Nanobody mutations against a DUF192 domain-containing protein

The target was a DUF192 domain-containing protein from Pseudomonadaceae, possibly a single domain of it: MKSIAYALAVGALLATSVPVTGATQTIRLGDTEFAMEVVADPDSRRQGLMGRESLPFGSGMLFDFPINTRPAIWMHNMVISLDLVFVAADGRIAHVFPEVPPCADLPCAVYQAAEPLRWVFELPAGSVDKLGLKVGDNLDLSVLPATPPPN

The starting nanobody, numbered sequentially along its chain, was: QVQLVESGGGSVQAGGSLRLSCVASGDIRIIFNMGWFRQAPGKEREGVAALSRVFGSTYYADSVKGRFTVSLDNAKNTVYLQMNSLKPEDTALYYCAASDPFGIGGLNADEYFYWGQGTQVTVSA

The predicted pose of the binder on its target:
Amino acid sequence: MKSIAYALAVGALLATSVPVTGATQTIRLGDTEFAMEVVADPDSRRQGLMGRESLPFGSGMLFDFPINTRPAIWMHNMVISLDLVFVAADGRIAHVFPEVPPCADLPCAVYQAAEPLRWVFELPAGSVDKLGLKVGDNLDLSVLPATPPPN
Amino acid sequence: QVQLVESGGGSVQAGGSLRLSCVASGDIRIIFNMGWFRQAPGKEREGVAALSRVFGSTYYADSVKGRFTVSLDNAKNTVYLQMNSLKPEDTALYYCAASDPFGIGGLNADEYFYWGQGTQVTVSA
Repeated sequence: MKSIAYALAVGALLATSVPVTGATQTIRLGDTEFAMEVVADPDSRRQGLMGRESLPFGSGMLFDFPINTRPAIWMHNMVISLDLVFVAADGRIAHVFPEVPPCADLPCAVYQAAEPLRWVFELPAGSVDKLGLKVGDNLDLSVLPATPPPN
Repeated sequence: QVQLVESGGGSVQAGGSLRLSCVASGDIRIIFNMGWFRQAPGKEREGVAALSRVFGSTYYADSVKGRFTVSLDNAKNTVYLQMNSLKPEDTALYYCAASDPFGIGGLNADEYFYWGQGTQVTVSA
């Protein structure tokens, strides 16, 4: 009597991914993979990390700017300190502002690119030093969209 | 907080002129860009003219180039829109808008975070 094994092929559950505006992307910084929240529209860029009481090492926010933009960042309504890393479209680190403090009361200091740049990384304060990131380093951003957001 | 108050709207015959004013008050030192937007009934809001306070750049919609001029009086915290050679198609509610450092300016309304209540411009044929 040959046993017919009924293999119920349970189809592999495809990991359900829900596309999320401002989706998280994994970016390698130094020897560490960071979970970066990507913000590419005007409202989400302006909101940034305001009101966040913590940002663990290995997490951050990545600002994606339209073409020919000189990004400007301030710390108004922040409650934590950050490292700011300004990055060209090709992944070159152009400027670093380490340990920038929160600002509760206007006027706030403005940290602005001296040239058109596509990316700003907001990282936990001290990350730049811990990762060994320096001006002139090239980040591998190949997982990010090639086309900048519309103006 | 920034407050914007428009004035200078009204009715005019085609070929005429109007000058709109927008006075900014409050935390005005944060203002990087100021601009004029308009919305006609049944149409989407569109950028008309804008300027960067920081860089001095100006932007104009193609439909208004050569007829409209945007300018800024920093001493009065006032942006102006001089509208010449007005056409019936310019009939709309005109809004003043401003951005803080996170707004990149230009004619995209989504880059502006502070808005006035608007002033009506009506151009008769």

All structures and changes in binding described here were predicted by computation, and none was measured.

1. N108P, in the binder's CDR3, was predicted to bind far worse than the starting design, which remained the incumbent. Asn108 had rested against the target's last residue, Asn151, whereas the proline variant could not be placed reliably on the target. Proline removes the side-chain amide and restricts the backbone, and either change may have unsettled the loop.

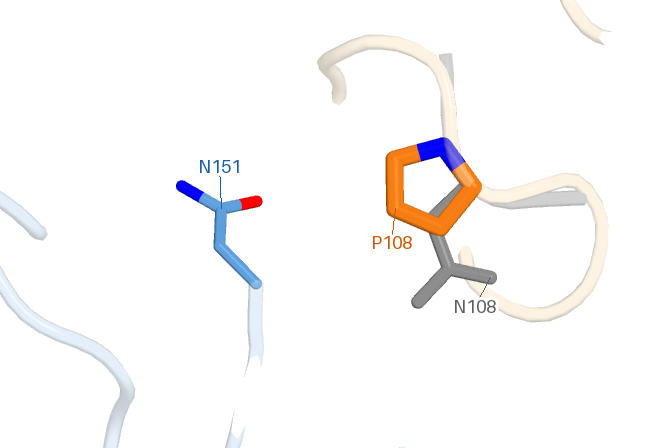
N108P is shown with the old side chain in gray, the new one in orange and target Asn151 in blue. In every panel, a dashed line is a polar contact in that particular model; only those that persist from model to model count as bonds in the text.

2. I104T, also in CDR3, came out ahead in the prediction and became the incumbent. Isoleucine had touched target Pro66 and Thr69; threonine kept Thr69 and met Phe65 instead of Pro66. Both side chains branch at the beta carbon, but threonine is shorter and more polar. It may have suited this version of the loop, although the exchange of neighbours does not by itself explain the gain.

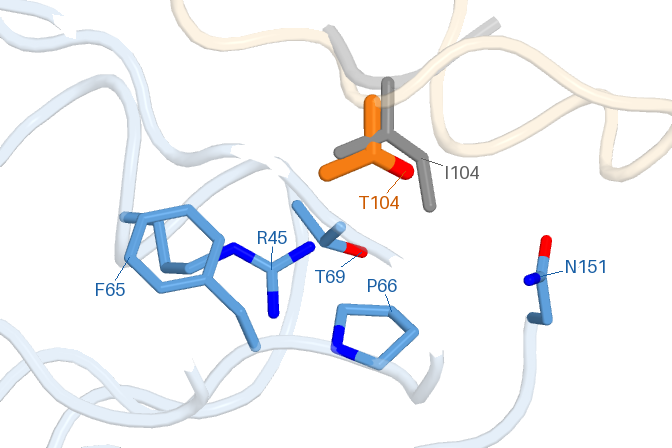
I104T is shown with target Phe65, Pro66 and Thr69.

3. With P101F, the design fell far behind the incumbent in the prediction. Pro101 in CDR3 had fitted against target Trp74 and Val110, and the variant had no dependable binding geometry. Phenylalanine is hydrophobic enough for such neighbours, so its bulk or the loss of proline's backbone constraint was the likelier problem.

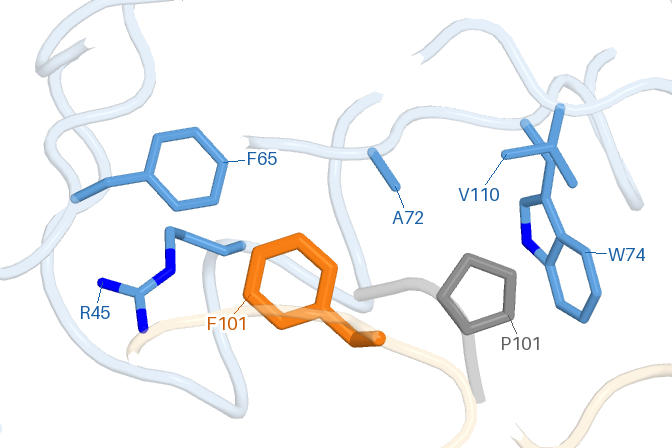
P101F is overlaid on the earlier design's pose, with target Ala72, Trp74 and Val110.

4. F113V was predicted to bind much worse. The ring of CDR3 Phe113 had lain against Pro42 and Arg46 in a helical part of the target; with valine, the arrangement of the complex became uncertain. An aromatic ring offers a broad face to proline and arginine, which a short, branched side chain probably could not replace.

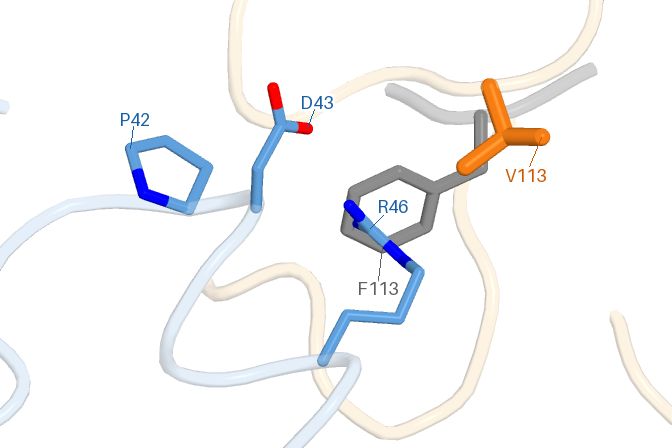
F113V appears beside target Pro42, Asp43 and Arg46.

5. F113M, at the same position, came out far behind in the prediction. No trustworthy model showed whether methionine kept the ring's contacts with target Pro42 and Arg46. Methionine is longer than valine and still hydrophobic, so the two results together suggested a need for phenylalanine's flat, rigid shape.

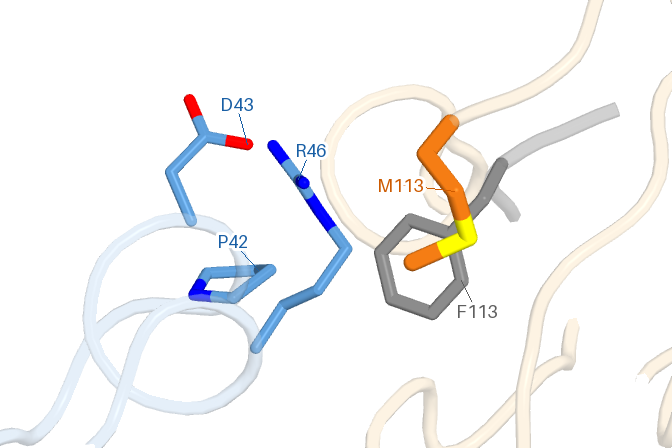
F113M is drawn with target Pro42, Asp43 and Arg46.

6. The D100V variant was predicted to bind far worse than the incumbent. Asp100 in CDR3 had formed a salt bridge with target Arg46 and also touched target Trp74. Valine has no charge to pair with arginine, which may be why the variant found no convincing position on the target.

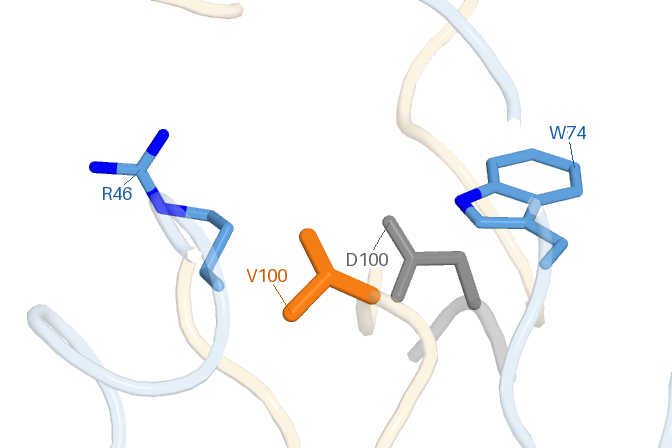
D100V is shown with target Arg46 and Trp74.

7. D100T left the design far behind in the prediction. Threonine replaced the carboxylate that had paired with target Arg46 beside Trp74, and the resulting complex was too uncertain to interpret. Threonine resembles valine in shape but can form hydrogen bonds. Polarity alone thus seemed insufficient, pointing to a need for aspartate's charge or to a poor fit for beta branching.

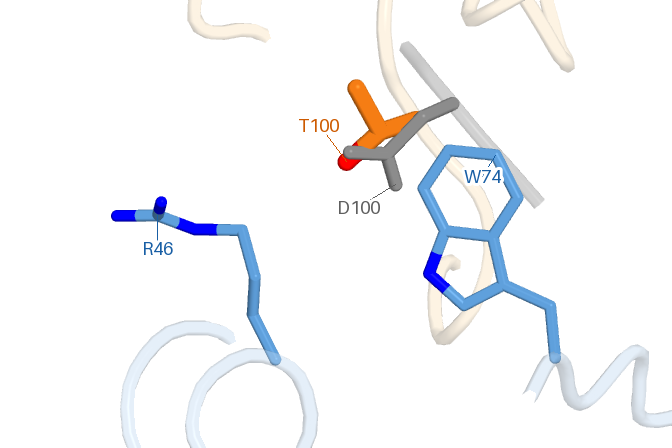
D100T appears with target Arg46 and Trp74.

8. For P101L, predicted binding was much worse. The binder's proline had sat against target Trp74 and Val110, while leucine yielded no reliable set of contacts. An aliphatic replacement had now fared as poorly as an aromatic one, supporting the inference that this part of CDR3 depended on a compact residue that constrains the backbone.

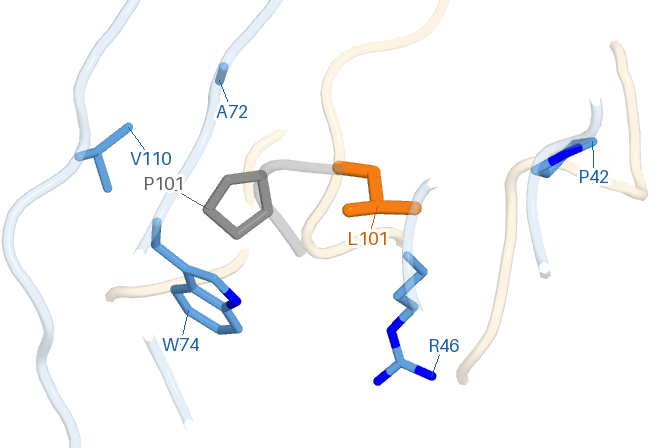
P101L is laid onto the earlier design's pose, with target Ala72, Trp74 and Val110.

9. F32M, in CDR1, came out far behind in the prediction. In the incumbent, Phe32 had covered Ala72 and Val110 on the target's strands; with methionine, the binder's placement was doubtful. These small nonpolar side chains may be better shielded by a rigid ring than by a narrow, flexible chain.

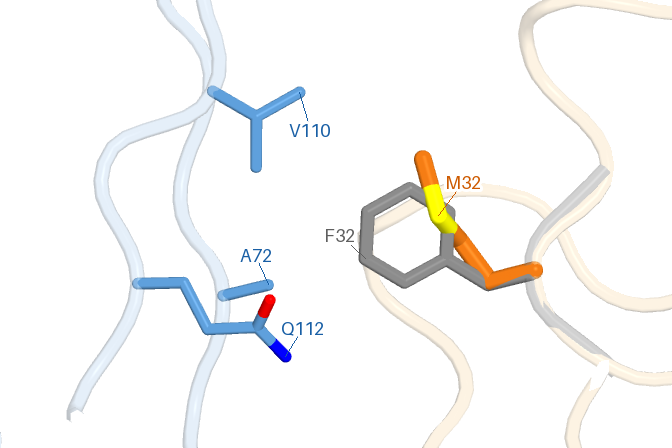
F32M is superimposed on the earlier design's pose, with target Ala72, Val110 and Gln112.

10. Y114G was predicted to bind far worse. Tyr114 in CDR3 had made a hydrogen bond to target Arg46, and no credible complex emerged with glycine. The mutation removed the whole side chain and also freed the backbone, so the loss could not be assigned to the hydrogen bond alone.

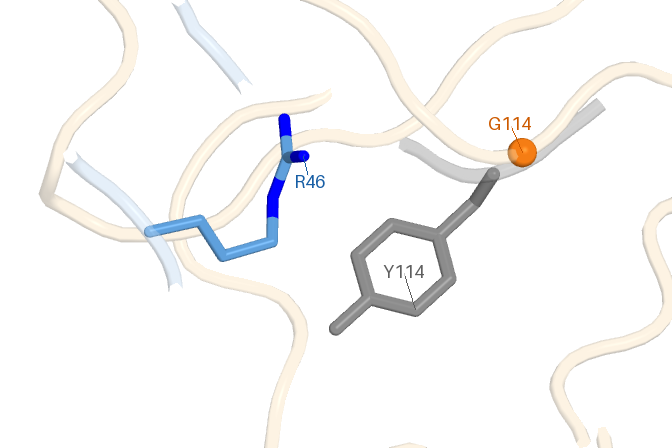
Y114G is shown beside target Arg46.

11. The prediction put D27W far behind the incumbent. Asp27 in CDR1 had touched target Leu106, but the tryptophan variant's contacts could not be established. A large hydrophobic ring might seem a natural partner for leucine. Here it may have lacked room, or aspartate may have helped to shape the loop; the old contact did not settle the matter.

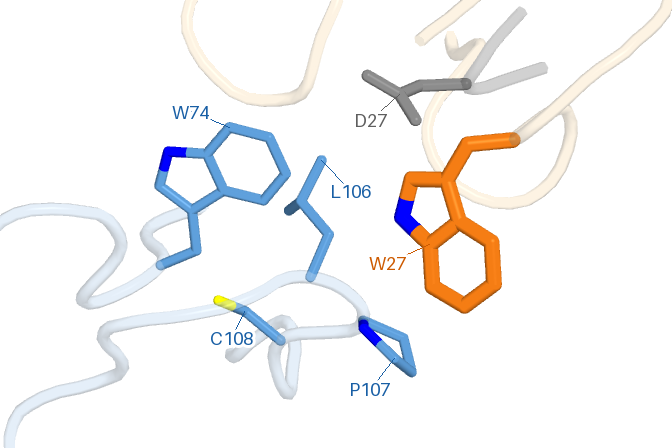
D27W is drawn with target Trp74, Leu106 and Pro107.

12. With D110Y, the nanobody was predicted to bind much worse. Asp110 in CDR3 had lain next to target Pro42, and the variant lacked a well-defined binding mode. Aspartate had made no salt bridge to the target, so the size of the loss was hard to explain from contacts. Added bulk and lost negative charge were both possible causes.

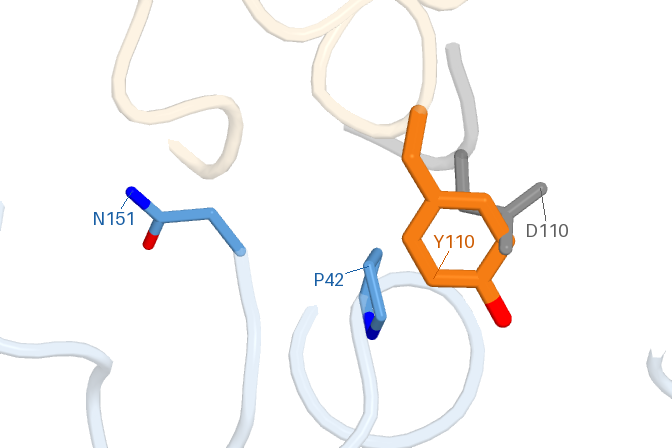
D110Y appears with target Pro42 and Asn151.

13. T104A came out far behind in the prediction, and threonine stayed. The binder's Thr104 had met target Phe65 and Thr69, whereas the alanine variant could not be positioned with any certainty. Alanine lacks the branch that threonine and isoleucine share, and it was probably too small to fill this site.

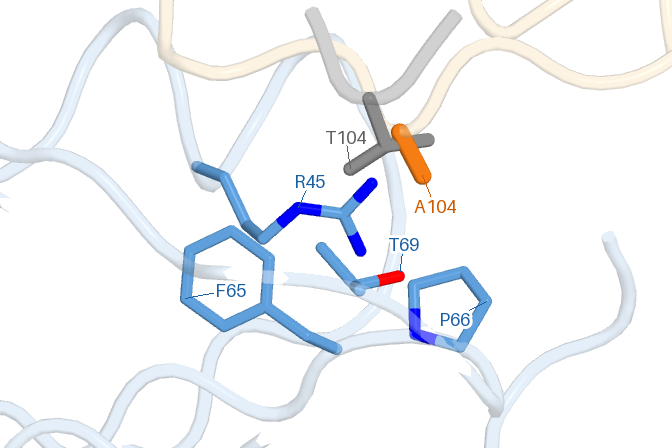
T104A is shown with target Phe65, Pro66 and Thr69.

14. F102W was predicted to bind better, making I104T + F102W the incumbent. In CDR3, tryptophan touched the same target residues as phenylalanine had: helical Arg45 and Arg46, and Phe63, Ile73 and Trp74 on the strands. Its larger ring system plausibly filled the space among them more completely, offering a broad face to both arginine and hydrophobic side chains. Binder Asn108 also gained a hydrogen bond to the backbone of target Asn151, so some of the benefit may have been indirect.

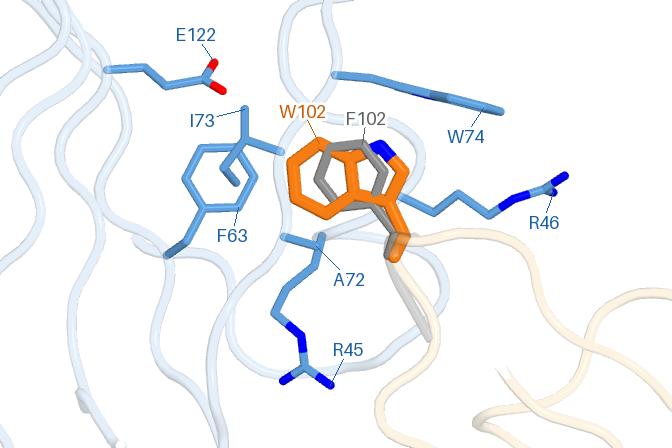
F102W is shown among target Arg45, Arg46, Phe63, Ile73 and Trp74.

15. F113V, now made in the design carrying Trp102, fell far behind in the prediction. In this incumbent, binder Phe113 had contacted target Arg46, and valine again left the complex unresolved. The repeated result suggested that a larger ring at binder position 102 did not make the ring at 113 dispensable.

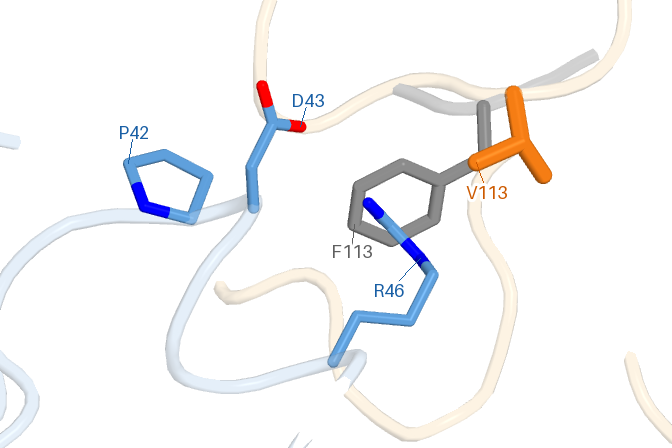
F113V is drawn beside target Pro42, Asp43 and Arg46.

16. I30R, in CDR1, was predicted to bind far worse. Arginine retained isoleucine's contacts with target Trp74 and Leu106, but brought a positive charge close to target Arg46. Binder Arg29 also lost its contact with target Pro107. Repulsion between like charges, perhaps with a shift of the loop, was a likely explanation.

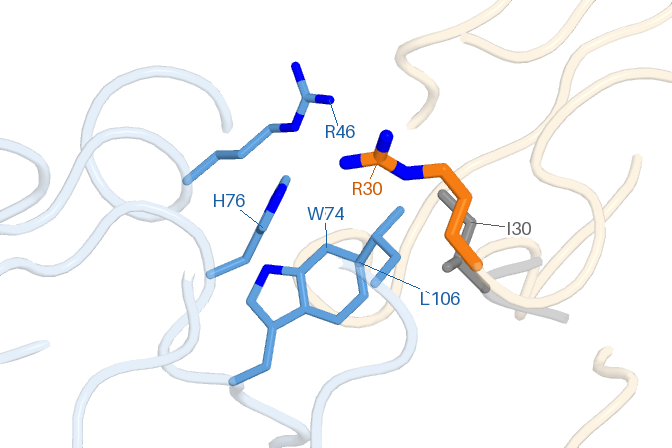
I30R appears with target Arg46, Trp74 and Leu106.

17. T104I, a return to the starting residue, came out about level in the prediction, so the incumbent kept threonine. Thr104 had touched target Thr69; isoleucine reached Pro66 and Asn151 as well, but binder Asn108 lost its hydrogen bond to the backbone of target Asn151. These changes may have cancelled out. Threonine's earlier advantage therefore seemed to depend on which ring occupied binder position 102.

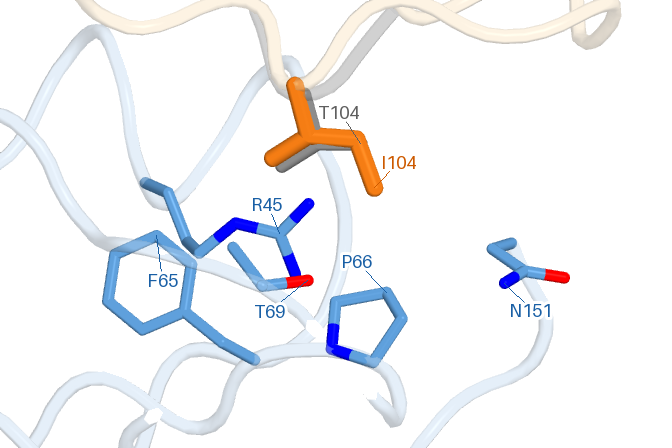
T104I is shown with target Pro66, Thr69 and Asn151.

The best design overall carried I104T + F102W, had a confidently modelled interface and was predicted to bind far better than the starting nanobody: QVQLVESGGGSVQAGGSLRLSCVASGDIRIIFNMGWFRQAPGKEREGVAALSRVFGSTYYADSVKGRFTVSLDNAKNTVYLQMNSLKPEDTALYYCAASDPWGTGGLNADEYFYWGQGTQVTVSA

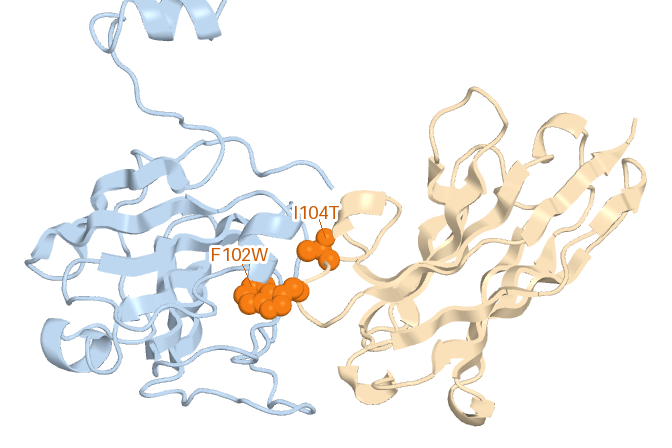
The whole final complex is shown with the target in pale blue, the binder in pale orange and the side chains changed by I104T + F102W as orange spheres.

Against this target, the predictions favored a binder whose CDR3 engaged both the helical arginines and the hydrophobic strand surface. Tryptophan at binder position 102 spanned the two and was preferred to phenylalanine. Target Arg46 was best served by an acidic residue at 100, an aromatic ring at 113 and a hydrogen-bonding tyrosine at 114. Around target Trp74, Leu106 and Val110, the favored binder residues were compact Pro101, nonpolar Ile30 and aromatic Phe32. Position 104 suited a beta-branched side chain, with threonine and isoleucine about equal once Trp102 was present. Binder Glu111 paired with target Arg45, and binder Phe55 touched target Arg70 and Gln112, but neither was varied.

The predictions disfavored positive charge at binder position 30, loss of the acid at 100, loss of the rings at 32, 113 or 114, alanine at 104 and proline at 108. They also went against bulky replacements at 27, 101 and 110. Added size helped only at 102, where an aromatic ring already sat and a larger one kept the same neighbours.